Side-chain substitutions in a nanobody against an Actinomycetes methylase

Target methylase: MRPGPASSSRPLGAITRGTTGHNRLRRSDRWLVHSSRVRTALQAAADPLVVDLGYGALPVTTLELAIRLRQVRVDVRVLGLEIDPQRVRAGQAAATAGVEFALGGFELGGHRPVLVRAFNVLRQYPVEEVPGAWAVMQRSLAPGGLIVDGTCDELGRRCCWVLLDASSALSLTLACDPFAIERPSDLAERLPKVLIHHNVAGQPIHTLLRAADRAWASVAGHGVFGPRVRWRAMVELLVADGFPLTAPRRSVRDGVLTVPWSFVAPVG

Starting nanobody (VHH): QLQLVESGGGLVQAGGSLRLSCTASGSTGDMGWFRQGPGKEREFVAYIVSRDGYTYYADSVKGRFTISRDNAKNTLYLQMNSLKSEDTAVYYCAAAVSSYISKFVWGKGTRVTVSS

A model of the two together, with the target as the first chain:
């Protein structure tokens, strides 16, 4: 985040590359729908407004988010925010009932959403600017509101995201198509900006990923039943090795694990 | 220096209940319970996030154990119901000491023995 604050009422933030496509964010969408924290926030909200920040060149993933979140709360409203006026115009051409598009950045266009999704936005910023961007978004949340700061590859096969509330980071989630990895540490390339340069000896995220690789190797025999079964066996070993992890019981497609932020936050 | 003191361990018959306590000497971040059974590695049992009370449970204890926290007393609890011989272990309390740094303080542990 580099804009000068003094002379403009313009949205906070810089234009991103804007790469997107159909189903790119399906794994995070599925996680959101089944997350007890997210479900509670949406169901308890007086106004179920969700912001999709930095949706990119095409509004397709914003429209998909709305369809999926309606499984949790039928009257959810989704607002796509972009700082590039051309992307705003493209989104407005695709607007439909319950899904709108407008100019906005980290200040969230002056809105107070109960959920913010910011995928592939903060990864393009210097790491030192991320806490400030989080703080701006956090101050704009509705009561009980949540932020997802996520990163994924072009096809959405390797994903990571941080869940935040109004004042803190709560958890890190690693998610993948288990068929699209050779080892769990392949996900390191998609770690959020605050963690991506901390995958080195002495850092807790590195410790987790090395433990995951060891557990993955240890359960290679489960691979005969498919990589989804292997992933679940790996998670069970990680829990036995002392990591407080959760994973969906009914994840039929996704390799997912969620860990409290305190276990992966950078040291030093 | 933050210190954690566990209590409430003991001998209990299978099917019984026990409540563990962990009192912290000062403010903490997230807290959790871990255990180490005879001849086994230390394993995660339950964890509670300080900010919003969100909980994590190992599958082996889900539905039987409940983690909770009394902020006024700086005390973490583990209510253990329907105890099994497999629950026999030394139970350790852990607390995160910083939101900037992944650093934990550990208690000395309290022994739980579940007899048939």
């Amino acid at each position: 985040m580099r804009p000068g604050p003094a002379s403009s009422s313009r949205p906070l933030g810089a234009i991103t590359r804007g790469t997107t496509g159909h189903n790119r964010l399906r794994r995070s969408d599925r996680w959101l729908v089944h997350s007890s924290r997210v479900r509670t926030a949406l169901q308890a909200a007086a106004d179920p407004l969700v912001v999709d920040l930095g949706y990119g060149a095409l509004p397709v993933t914003t429209l998909e988010l709305a369809i999926r979140l309606r499984q949790v709360r039928v009257d959810v409203r989704v607002l796509g925010l972009e700082i590039d006026p051309q992307r705003v115009r493209a989104g407005q051409a695709a607007a439909t009932a319950g899904v709108e598009f407008a100019l906005g950045g980290f200040e969230l266009g002056g809105h107070r959403p109960v959920l913010v999704r910011a995928f592939n936005v903060l990864r393009q910023y210097p790491v030192e600017e991320v806490p400030g961007a989080w703080a701006v978004m956090q101050r704009s949340l509705a009561p009980g509101g949540l932020i997802v700061d996520g990163t994924c590859d072009e096809l959405g096969r390797r994903c990571c995201w941080v869940l935040l509330d109004a004042s803190s980071a709560l958890s890190l989630t690693l998610a993948c198509d288990p068929f699209a990895i050779e080892r769990p540490s392949d996900l390191a390339e998609r770690l959020p900006k605050v963690l991506i340069h901390h995958n080195v000896a002495g850092q807790p995220i590195h410790t987790l990923l090395r433990a995951a690789d060891r557990a993955w190797a240890s359960v290679a025999g489960h691979g005969v039943f498919g990589p989804r079964v292997r992933w679940r066996a790996m998670v069970e070993l990680l829990v036995a090795d002392g990591f407080p992890l959760t994973a969906p019981r009914r994840s039929v497609r996704d390799g997912v694990l969620t860990v409290p932020w305190s276990f992966v936050a950078p040291v030093g | 220096q933050l210190q954690l003191v566990e209590s409430g361990g003991g001998l209990v018959q299978a099917g019984g209940s026990l409540r563990l306590s962990c009192t912290a000497s000062g403010s903490t971040g997230d807290m959790g319970w871990f255990r180490q059974g005879p001849g086994k590695e230390r394993e995660f049992v339950a964890y509670i996030v300080s900010r919003d009370g969100y909980t994590y449970y190992a599958d082996s204890v889900k539905g039987r154990f409940t983690i909770s926290r009394d902020n006024a007393k700086n005390t973490l609890y583990l209510q253990m119901n329907s105890l099994k011989s497999e629950d026999t272990a030394v139970y350790y309390c852990a607390a995160a000491v910083s939101s900037y740094i992944s650093k934990f303080v550990w208690g000395k542990g309290t022994r739980v023995t579940v007899s048939s």

The site centered on target residues 236–246 and 259–267, rich in nonpolar groups such as V239, P244, P260 and F263. The target also offered a segment from D165 to S171 and the positive charge of R37. Numbering is sequential along each chain, and residues below are the binder's unless assigned to the target. Binding was never measured; all structures and outcomes were computed. Each variant was built on the current lead, initially the starting nanobody.

The first variant was V49→I + R51→K. V49 grazed target R37 and L170, while R51 formed a salt bridge with target D165, hydrogen-bonded to target S167 and lay against target L170. Modeling suggested that the binder lost affinity. No reliable pose emerged. Lysine keeps arginine's charge but not its broad hydrogen-bonding group, a possible cause, although neither substitution was isolated.

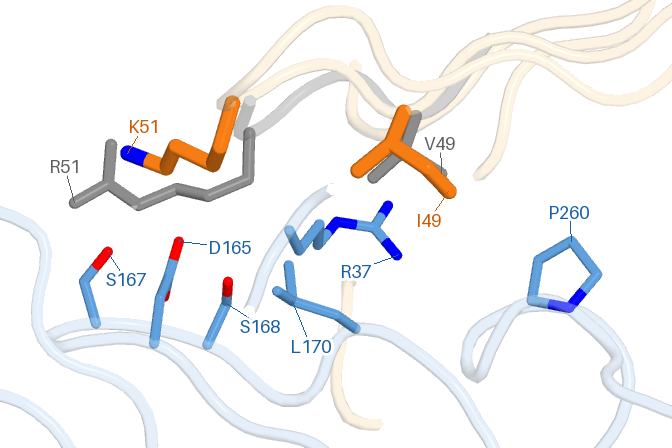
V49→I + R51→K near target R37, D165 and L170, with old side chains gray, new ones orange and target residues blue. Throughout, dashed lines are the polar contacts of just the one model drawn; the text goes by what most predictions agree on, which may be fewer bonds.

Y47→V + R51→S changed the same arginine and a tyrosine that contacted target P244, P260 and F263 and hydrogen-bonded to target S262. Against the current lead, predicted binding was far weaker. The binder could not be placed confidently, perhaps because two short side chains could not span those gaps.

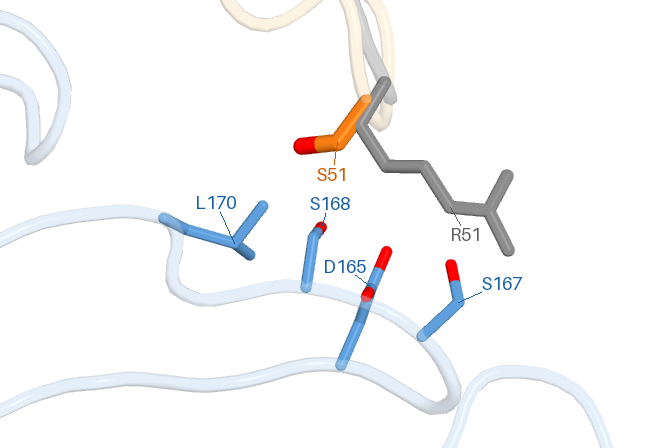
R51→S, overlaid on the earlier pose, near target D165, S167 and L170.

Y100→Q replaced a ring that only brushed target A265 and P266. Were the binder to take this on, the expected result would be a large loss of binding. The pose became uncertain, and such faint contacts did not explain the loss.

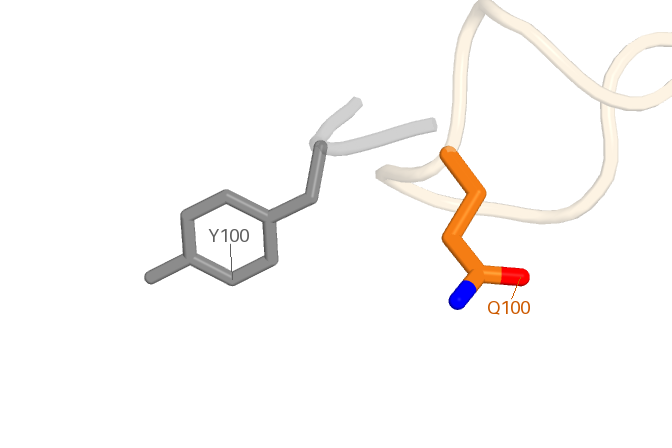
Y100→Q, overlaid on the earlier pose, with no target residue close enough to draw.

D52→I + Y54→E altered two partners of target R37: D52 formed a salt bridge with it, and Y54 rested against it. Modeling suggested that the binder gained affinity, and this became the current lead. Both new residues barely reached the arginine, but the binder shifted. V49 settled against target L170 and P260, and D59 against target V239, while E43 and F44 lost some packing. The gain may have come from this repositioning.

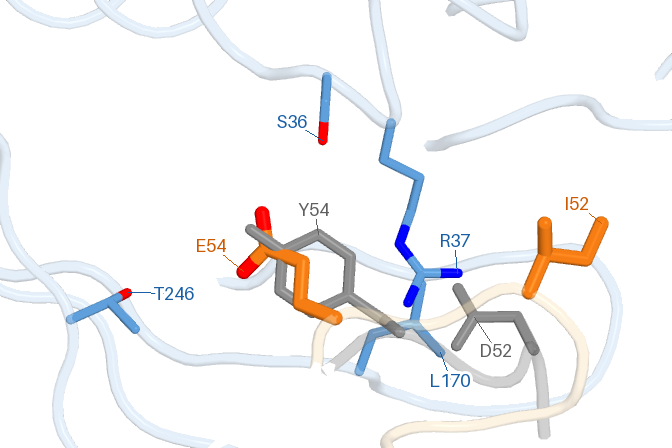
D52→I + Y54→E near target S36, R37 and L170.

E54→Y restored the ring where glutamate skimmed target R37. Compared with the current lead, modeled binding was much weaker, with no dependable pose. Beside I52, glutamate was apparently preferred, possibly because it supplied the negative charge near the arginine that D52 once had.

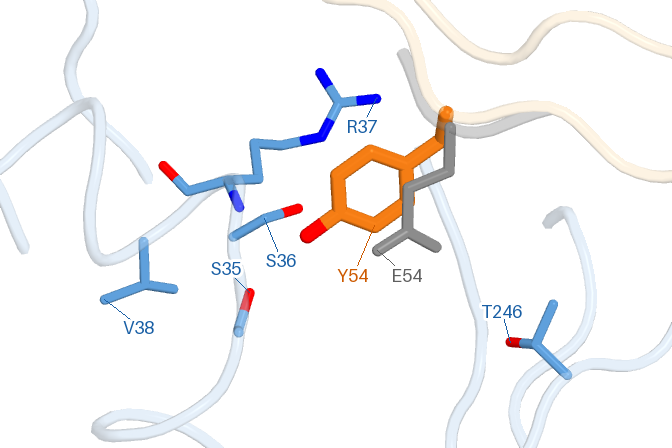
E54→Y, overlaid on the earlier pose, near target S36 and R37.

S102→I replaced a serine that hydrogen-bonded to the target backbone at S262 and P266 and touched target A265. Adopting it would, by prediction, sharply reduce binding. No pose was trustworthy. Isoleucine lacks a hydroxyl and was probably too bulky so near the target's main chain.

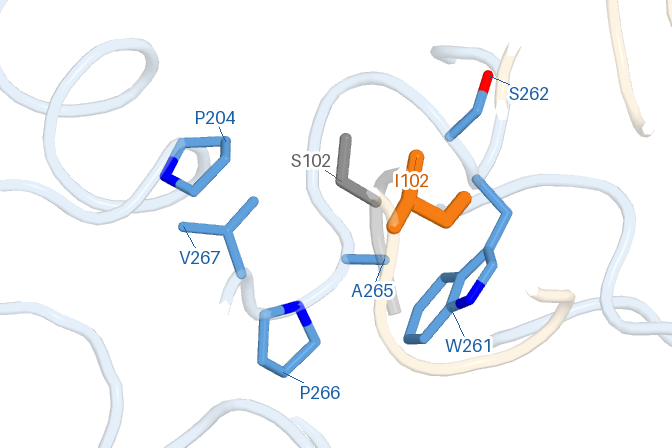
S102→I near target S262, A265 and P266.

V49→E + I52→E changed the valine lying on target L170 and P260 and the isoleucine at the fringe of target R37. Modeling suggested a large drop in affinity and left the pose unresolved. Burying a charge against nonpolar groups could have been costly, as could crowding acids near E54.

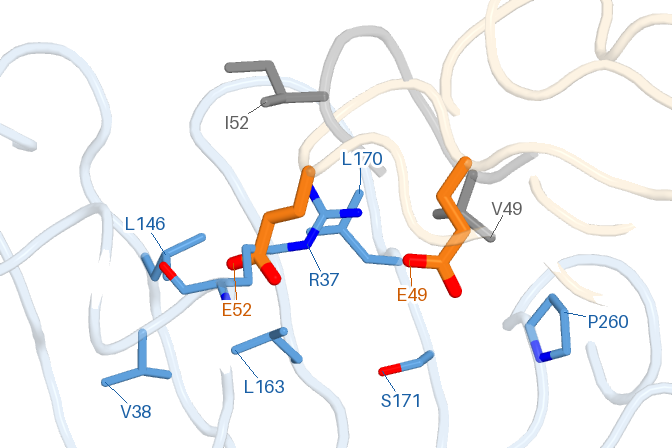
V49→E + I52→E, overlaid on the earlier pose, near target R37, L170 and P260.

G29→Y added a side chain where glycine had no steady target contact. Predicted binding was stronger than the current lead's, and the substitution was carried forward. The ring lay against target S168, plausibly extending the interface.

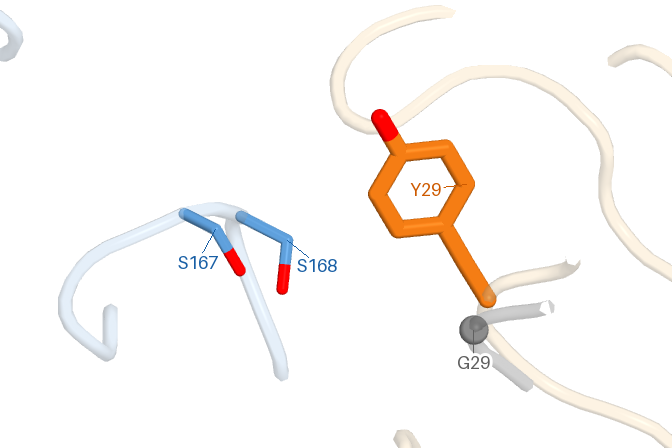
G29→Y beside target S167 and S168.

Next came I52→D + Y100→Q + I101→T. I52 grazed target R37, and I101 target A265 and P266. Y100 by now nestled against target W134, S168 and A169, with hydrogen bonds to target Q138 and W261. Were the binder to take on all three, a large loss of binding would be expected. D52 regained its salt bridge and T101 hydrogen-bonded to the backbone of target P266, but Q100 kept none of the ring's contacts. The pose shifted, and Y29, Y47 and V49 lost packing. These losses seemingly outweighed the new polar bonds.

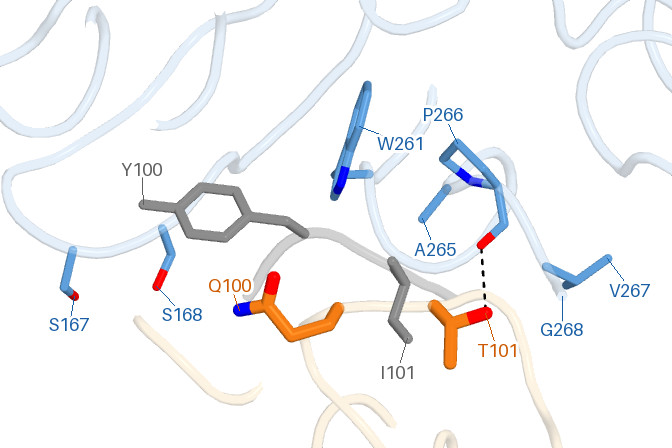
Y100→Q + I101→T near target S168, W261 and P266.

I101→T alone changed the residue brushing target A265 and P266. Modeling suggested that the binder lost much of its affinity. Threonine brushed the same pair, and Y56 gained contact with target V259, so the contacts offered no explanation.

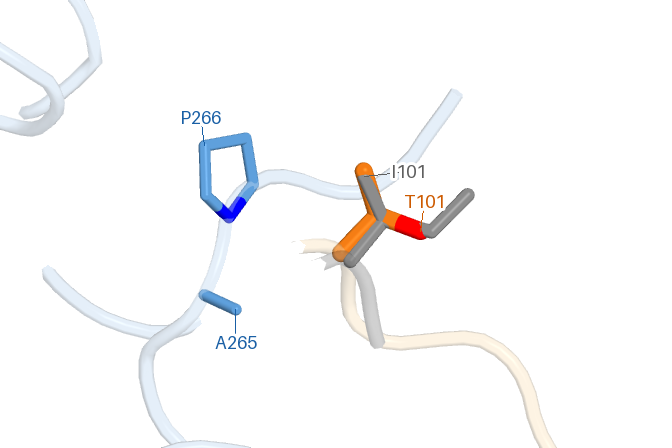
I101→T beside target A265 and P266.

I52→D + Y100→Q replaced the isoleucine near target R37 and the ring against target W134, S168 and A169. Relative to the current lead, computed binding was far weaker. The salt bridge returned and D30 and F44 gained packing, but Q100 hardly reached the target, and Y29, V49 and D59 lost contacts. Losing the ring or placing D52 near the like-charged E54 might have been responsible.

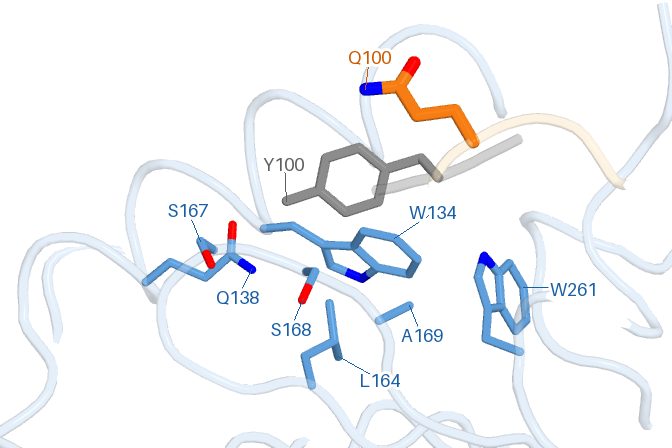
Y100→Q near target W134, Q138 and S168.

E54→Y was tried again, now with Y29 present and the glutamate resting on target R37. Taking it on would again mean a large predicted loss of binding. No reliable pose emerged, and the result reinforced the inference that Y54 paired poorly with I52.

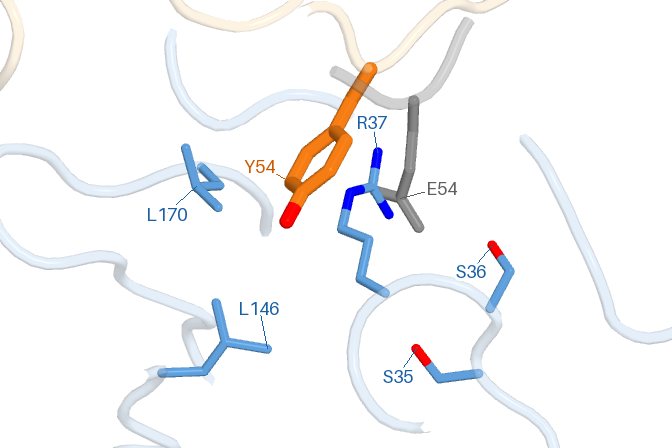
E54→Y near target S36, R37 and L170.

V49→Q + G53→W + S102→W changed the valine on target L170 and P260, a glycine skimming target R37, and the serine bonded to the target backbone. Modeling suggested a steep fall in affinity, without a credible pose. Crowding at 102 would fit the isoleucine result, but any of the three could have contributed.

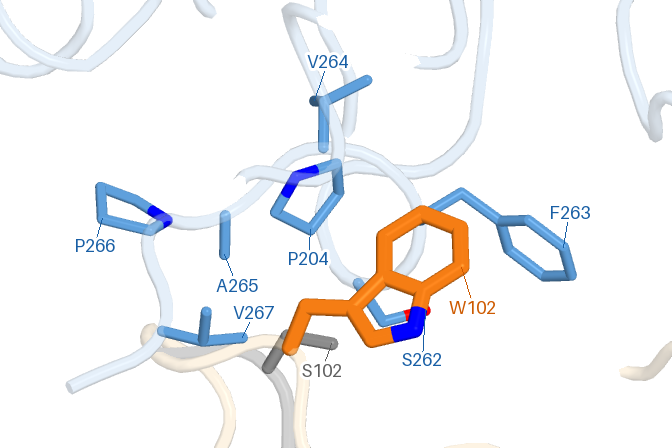
S102→W near target P204, S262 and A265.

I52→D + E54→Y + Y100→Q changed both residues beside target R37 and the ring against target W134, S168 and A169. Against the current lead, predicted binding was stronger, and all three were kept. The binder shifted, with D52 forming a salt bridge to the arginine and Y54 lying against it. Q100 made little contact and Y29 and V49 lost packing, but D30 met target S262, E43 met target A240, and F44 formed a backbone hydrogen bond with target V239. Only Y54 separated this variant from I52→D + Y100→Q, suggesting that positions 52 and 54 worked as a pair. Only Y29 separated it from the early Y100→Q variant, so that ring evidently mattered too.

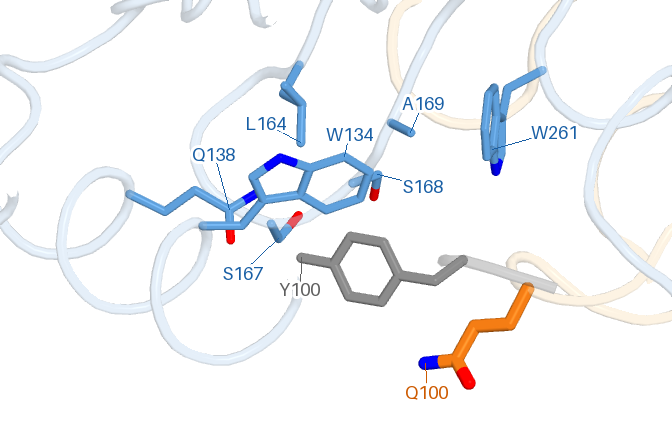
Y100→Q near target W134, A169 and W261.

V49→Y enlarged a residue that now barely reached target R37 and P260. Were the binder to take this on, the expected result would be improved binding, and it became the current lead. Y49 lay against target R37, L170 and P260. R42 and Y56 gained hydrogen bonds to the target backbone, R51 traded packing on target D165 for target S168, and D30 and Y47 each lost an interaction with target S262. The ring probably filled space that valine left open in this pose.

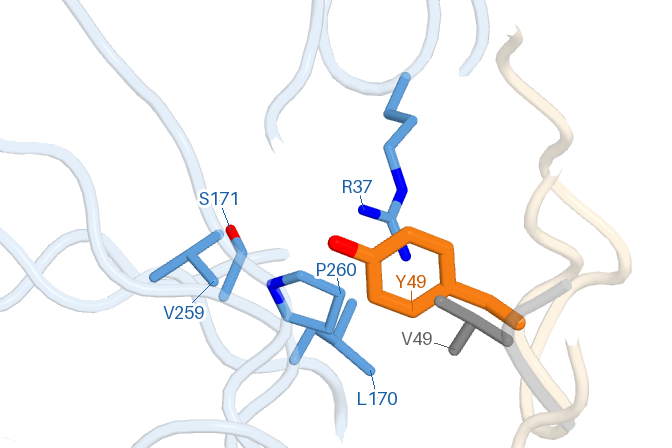
V49→Y near target R37, L170 and P260.

Y54→N replaced the ring on target R37 with a short amide. Modeling suggested that the binder lost a great deal of affinity. It adopted a different pose, with N54 just grazing target R183. Alongside D52, the ring apparently helped hold the binder in place.

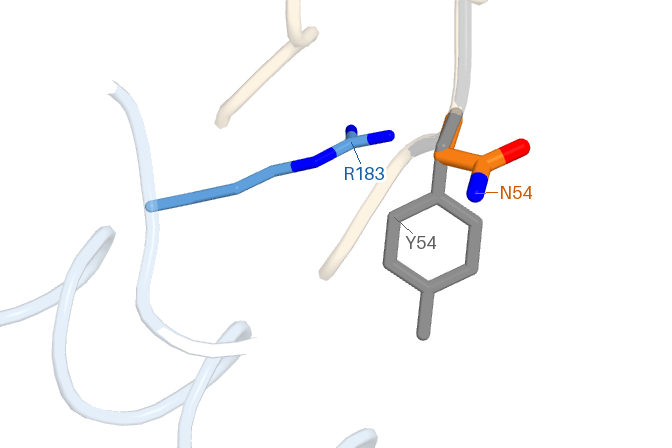
Y54→N near target R183, with the old binder overlaid on the new pose.

The best design carried G29→Y + V49→Y + Y100→Q. It had a confidently modeled interface and was predicted to bind far better than the start.

Its sequence: QLQLVESGGGLVQAGGSLRLSCTASGSTYDMGWFRQGPGKEREFVAYIYSRDGYTYYADSVKGRFTISRDNAKNTLYLQMNSLKSEDTAVYYCAAAVSSQISKFVWGKGTRVTVSS

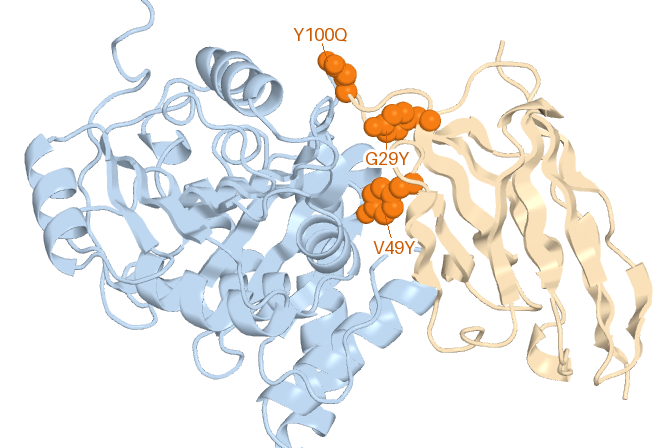
The final complex, with the target pale blue, the binder pale orange and side chains differing from the start as orange spheres.

Overall, the predictions favored tyrosine at 49, spanning target R37, L170 and P260, and at 29, where it finally hydrogen-bonded to target S168. Target R37 was best served by an acid at 52 with a ring at 54, and target D165 by arginine at 51, although R51 was never changed alone. F44, Y47, Y56 and F104 covered the nonpolar surface around target P244, P260 and F263. A small serine at 102 bonded to the target backbone, while isoleucine at 101 rested on target V267.

The predictions disfavored bulk at 102, threonine at 101, asparagine at 54 and I52 paired with Y54, as well as combinations that shortened Y47, put glutamate or glutamine at 49, or placed acids at both 52 and 54. Glutamine at 100 fared well only with Y29, D52 and Y54 together, so each side chain had to be judged with its neighbors and the pose they produced.